# Mutating a nanobody against a putative quinol monooxygenase

The starting design is a nanobody (VHH) that sits with its three CDR loops and some framework against a putative quinol monooxygenase from Halomonas.

Target sequence: MIYVVATSIAKEGFQDLYRESLISLVTPTRKEKGCLLYDLHQDKENASHFIFYEIWDNQSSLDKHSISEHLLAHQERTKEWLVSNDIYILDRIA

Starting nanobody: EVQLVESGGGLVQAGGSLRLSCVASGITISTRRMAWYRQPPGNERDWVATIAGGATAYADSVKGRFTVSRDNAKNTLYLQMNSLEPEDTATYYCWDSQSLIWGQGTLVTVSS

CDR1, CDR2 and the framework meet the target's helical residues, from Asp63 to Lys79, while CDR3 also reaches its strand, from Leu82 to Ile87. Numbering is sequential along each chain, with no antibody scheme.

Structures and outcomes alike are computed rather than measured, with binding changes reflecting how a prediction model rates each interface. Every design mutates the nanobody and is compared with the baseline, the best design so far.

## S97R/L100I

In CDR3, Ser97 hydrogen-bonds through its backbone to the target's Asn85, and Leu100 rests against the target's Leu82, Ser84 and Asn85. True or false: S97R/L100I would cost predicted binding.

True, and the loss is large. The model cannot place the nanobody reliably, and this design alone cannot separate the two mutations.

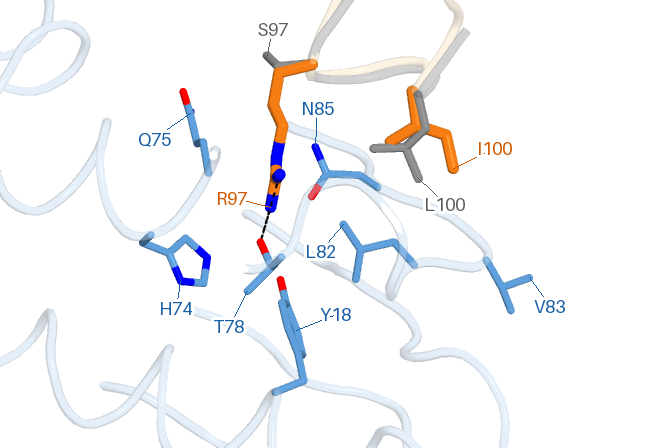
S97R/L100I near the target's Gln75, Leu82 and Asn85, with old side chains gray, new ones orange and target residues blue. In every panel, a dashed line is a polar contact in that particular model; the text counts only contacts that most of the models share.

## R33E

Arg33 in CDR1 touches the target's Ser66 and Leu71 and hydrogen-bonds to its Gln75. Is R33E beneficial, detrimental or neutral?

Detrimental: predicted binding falls, and the pose becomes uncertain. Glutamate reverses the charge and cannot donate hydrogen bonds, which may suit this site poorly.

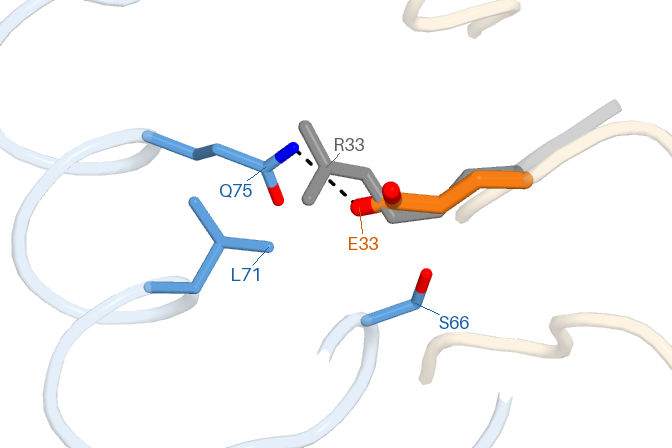
R33E beside the target's Ser66, Leu71 and Gln75.

## G54K/L100I

The backbone of Gly54 in CDR2 bonds to the target's Asp63, while Leu100 lies on the target's strand. What does G54K/L100I do to predicted affinity?

It leaves it about the same, so the baseline stays. Lys54 keeps the backbone bond, and Ile100 keeps leucine's partners. Isoleucine's tolerance here points to arginine as the likelier problem in S97R/L100I.

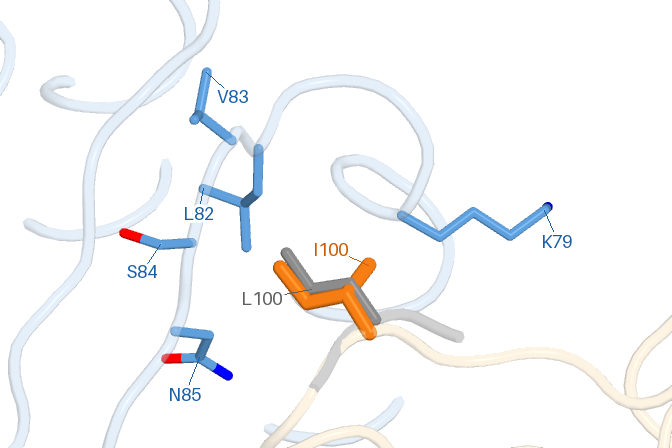
L100I against the target's Leu82, Ser84 and Asn85.

## R33E/S97A

Arg33 and Ser97 hydrogen-bond to the target's Gln75 and Asn85, respectively. What verdict would you give R33E/S97A?

Strongly unfavourable; predicted binding drops sharply, with no dependable pose. R33E alone costs less, so alanine seems to add harm. Ser97 bonds through its backbone, which alanine shares, so the contacts do not explain why.

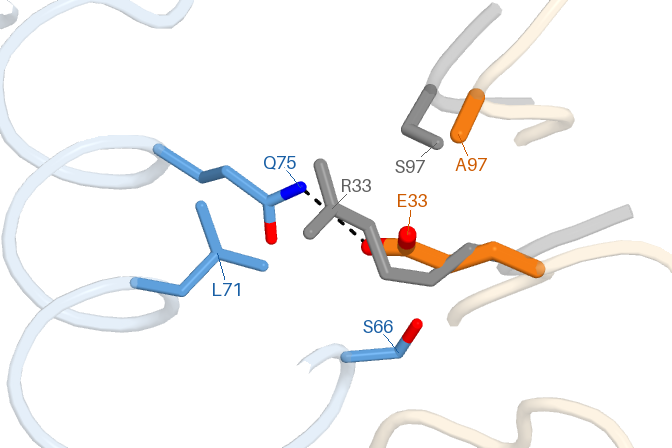
R33E/S97A, with the target's Ser66, Leu71 and Gln75.

## R33K

Arg33 reaches the target's Ser66, Leu71 and Gln75. True or false: R33K would weaken predicted binding.

False; it is roughly retained, and the baseline stands. Lys33 keeps the Gln75 bond and adds one to the Ser66 backbone, but leaves Leu71, while the nanobody's Tyr37 loses the target's Lys79. These shifts may offset each other.

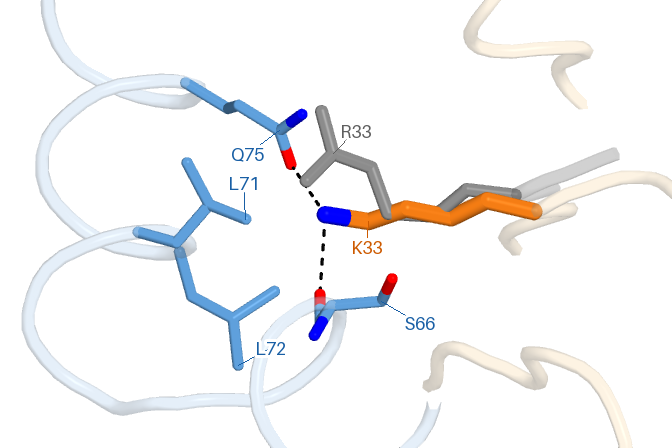
R33K among the target's Ser66, Leu71, Leu72 and Gln75.

## W95L

Trp95 in CDR3 leans on the target's Gln75. Which label fits W95L: beneficial, detrimental or neutral?

Detrimental, by a wide predicted margin, and no trustworthy pose emerges. Leucine is hydrophobic too, but a broad aromatic ring may be needed to support the loop or binding face.

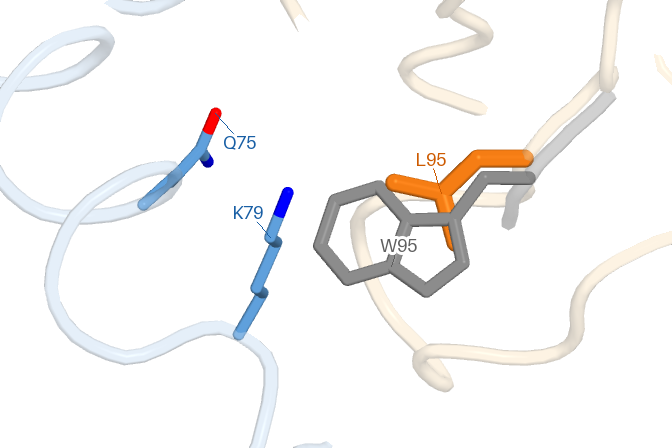
W95L near the target's Gln75 and Lys79.

## R33Q

Arg33 lies against the target's Ser66 and Leu71 and bonds to its Gln75. How does R33Q affect predicted affinity?

It raises it greatly, making this the new baseline. Gln33 touches Ser66 and hydrogen-bonds to both its backbone and Gln75. Lysine has the same partners, so contacts alone do not explain the gain. A shorter, neutral donor may settle more easily between these uncharged residues.

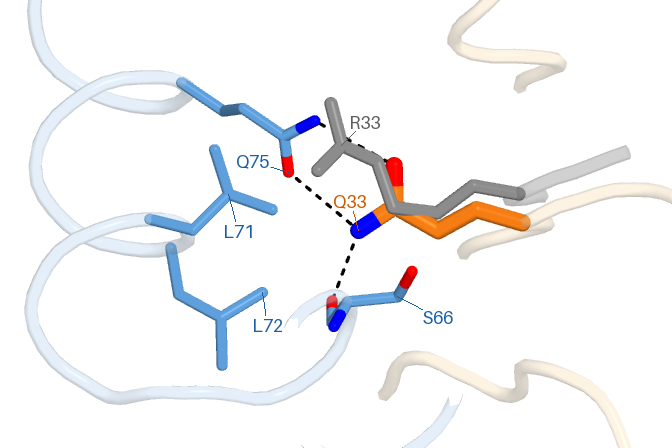
R33Q with the target's Ser66, Leu71, Leu72 and Gln75.

## Q33L/L100K

Gln33 bonds to the target's Ser66 and Gln75, and Leu100 covers the target's Leu82, Ser84 and Asn85. What is your verdict on Q33L/L100K?

Very unfavourable; predicted binding plunges and the placement is unreliable. Leucine cannot make glutamine's side-chain hydrogen bonds, and lysine brings charge toward hydrophobic Leu82. Either could be responsible.

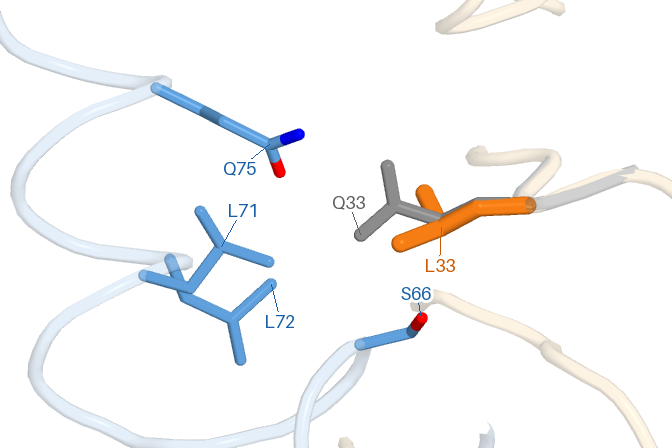
Q33L laid onto the baseline's pose, near the target's Ser66 and Gln75.

## W95Y/Q98Y

Trp95 touches the target's Gln75, while Gln98 in CDR3 contacts the target's Ile87 and bonds to its backbone. True or false: W95Y/Q98Y would lower predicted binding.

False; it improves, and both mutations join the baseline. Tyr98 lies against Ile87 without the hydrogen bond, Tyr95 has no consistent partner, and the nanobody's Trp102 loses its contact with the target's Lys79. A ring may suit hydrophobic Ile87, and position 95 stays aromatic, but neither mutation can take the credit alone.

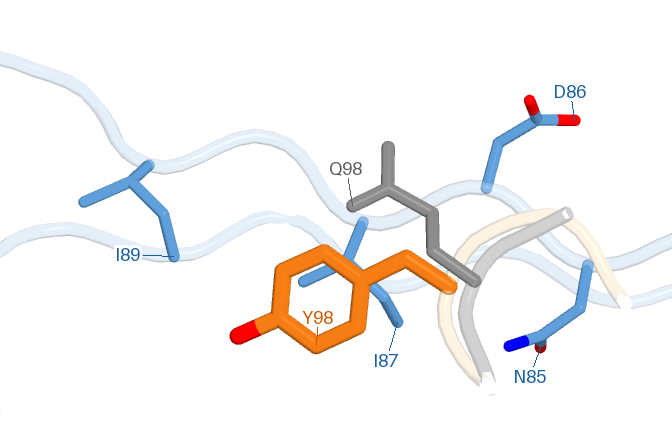
Q98Y beside the target's Asn85, Asp86, Ile87 and Ile89.

## T50F/T56M

In CDR2, Thr50 sits against the target's Ile67 and Leu72, and Thr56 only grazes Ile67. Would you call T50F/T56M beneficial, detrimental or neutral?

Heavily detrimental in the prediction, which finds no settled pose. Both replacements are larger and may crowd the helical surface, although their effects cannot be separated.

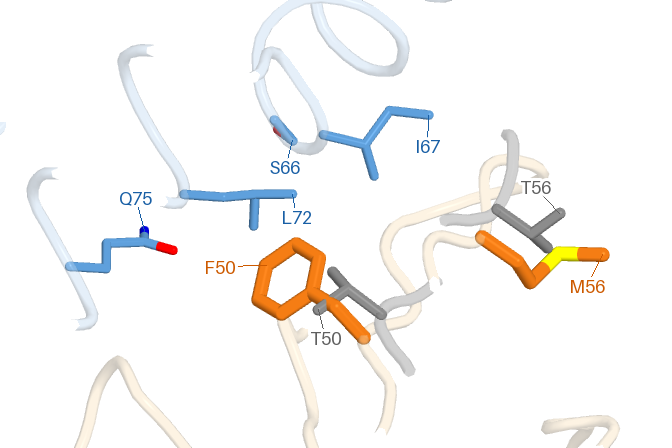
T50F/T56M, with the target's Ser66, Ile67, Leu72 and Gln75.

## T56V/S97Y

Thr56 brushes the target's Ile67, and Ser97 makes its backbone bond to the target's Asn85. What happens to predicted affinity with T56V/S97Y?

It rises, and both mutations carry forward. Val56 still only skims Ile67. Tyr97 keeps the backbone bond and adds contact with the target's Gln75, while framework Tyr37 gains a hydrogen bond to the target's Glu76. The ring is a plausible contributor, though not tested alone, and it shows that position 97 can hold a large side chain.

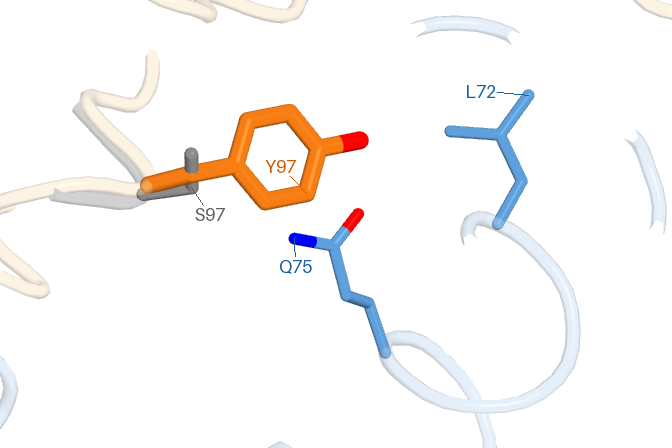
S97Y near the target's Leu72 and Gln75.

## Q33E/A55S

Gln33 bonds to the target's Ser66 backbone and Gln75, and Ala55 in CDR2 nestles against the target's Asp63 and Ile67. How would you judge Q33E/A55S?

Unfavourable; predicted binding falls steeply and the pose is in doubt. Glutamate has glutamine's shape but lacks its donor group, and the loss echoes R33E. Serine's hydroxyl beside Ile67 may also contribute.

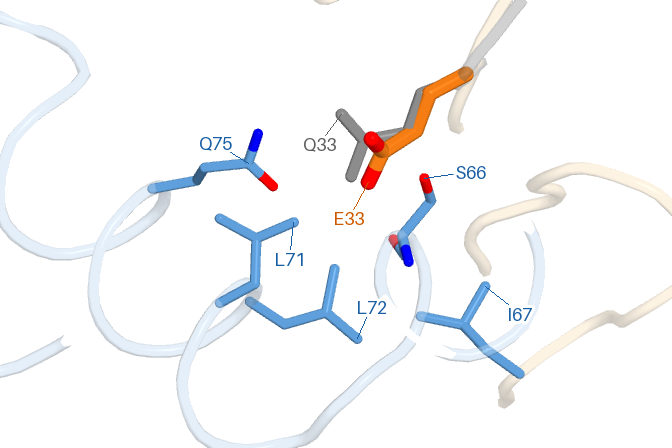
Q33E laid onto the baseline's pose, with the target's Ser66, Ile67 and Gln75.

## T50N/L100F

Thr50 now contacts the target's Leu72, and Leu100 remains on its Leu82, Ser84 and Asn85. True or false: T50N/L100F would sacrifice predicted binding.

True, a great deal of it, and the model cannot settle on a placement. Asparagine may be too polar for Leu72, or phenylalanine too bulky against the strand.

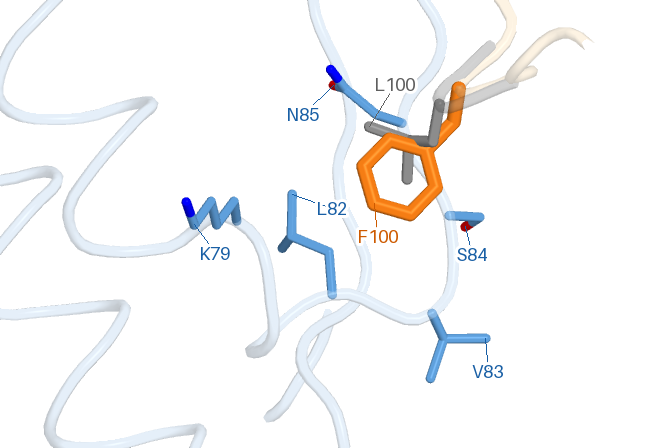
L100F by the target's Leu82, Ser84 and Asn85.

## A52V/L100I

Ala52 in CDR2 lightly touches the target's Asp63, Ser66 and Ile67, while Leu100 rests on the strand. Is A52V/L100I best labelled beneficial, detrimental or neutral?

Detrimental, with a large predicted loss and no reliable pose. L100I is tolerated in an earlier design, so suspicion falls on valine, whose branches may not fit so near the helix.

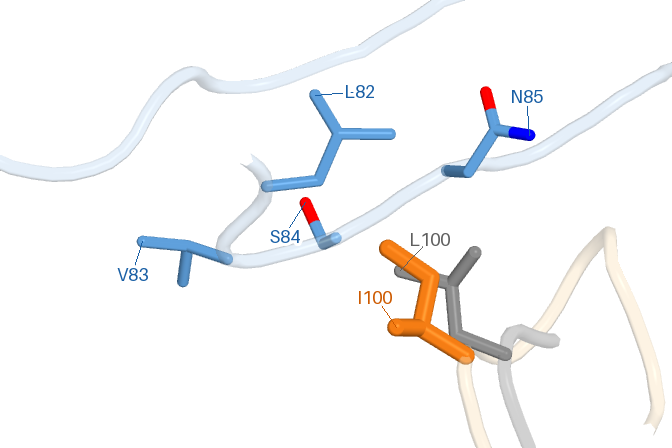
L100I with the target's Leu82, Val83, Ser84 and Asn85.

## G54K/Y98F

Gly54 now makes only slight contact with the target's Asp63, and Tyr98 lies against its Ile87. What does G54K/Y98F do to predicted affinity?

Very little, so the baseline is kept. Lys54 bonds to Asp63 through its backbone, and Phe98 touches the target's Asn85, Asp86 and Ile87. The tyrosine hydroxyl appears dispensable, and extra contacts need not improve a design.

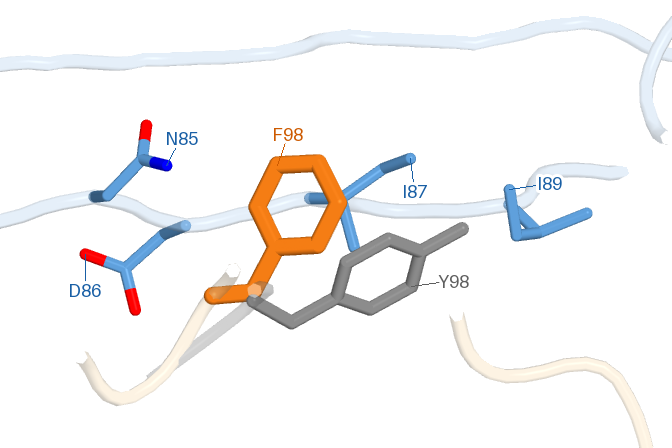
Y98F beside the target's Asn85, Asp86 and Ile87.

## G53E

Gly53 in CDR2 just grazes the target's Asp63. What verdict does G53E deserve?

Unfavourable; predicted binding goes down. Glu53 touches and hydrogen-bonds to the target's Gln59 and makes a backbone bond to Asp63, against which the nanobody's Ala52 now also rests. But glutamate's negative charge sits close to that of Asp63, and repulsion probably outweighs these additions.

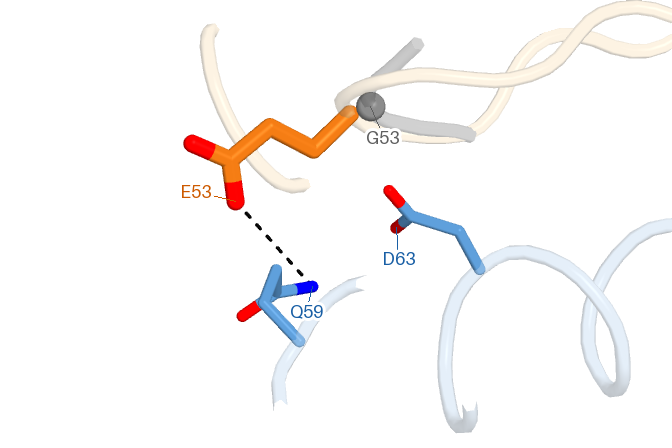
G53E near the target's Gln59 and Asp63.

## The overall best design

The best design carries R33Q/T56V/W95Y/S97Y/Q98Y. It has a confidently modelled interface and is predicted to bind far better than the start.

Its sequence: EVQLVESGGGLVQAGGSLRLSCVASGITISTRQMAWYRQPPGNERDWVATIAGGAVAYADSVKGRFTVSRDNAKNTLYLQMNSLEPEDTATYYCYDYYSLIWGQGTLVTVSS

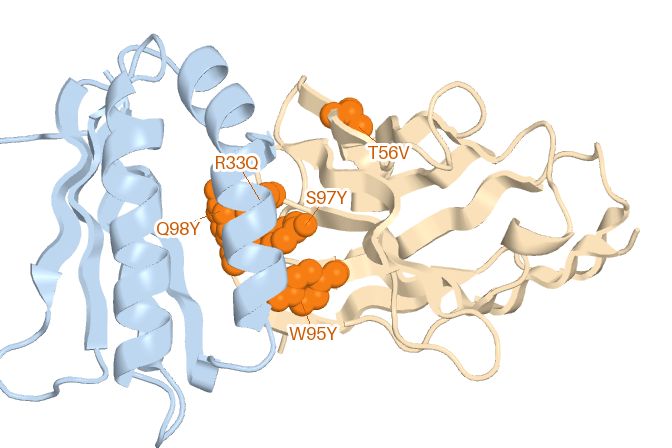
The final complex, with the target pale blue, the nanobody pale orange and side chains that differ from the start as orange spheres.

## What this target wants

The predictions favour a neutral hydrogen-bond donor at nanobody position 33, where glutamine links the target's Ser66 backbone and Gln75. This is the clearest gain from a single mutation.

On the helical surface, they favour keeping Trp47 and Thr50 against the target's Leu72, small Ala55 and Ala57 against its Ile67, and Tyr37 bonded to its Glu76. In CDR3, they favour aromatic residues at 95, 97 and 98, with Tyr97 reaching the target's Gln75 and Asn85 and a ring at 98 covering its Ile87. Position 100 suits leucine, or perhaps isoleucine, against the target's Leu82.

The predictions disfavour glutamate at 33 or 53 and leucine at 95. Paired mutations also suggest, less firmly, avoiding extra bulk at 50 or 52, arginine or alanine at 97, and lysine or phenylalanine at 100.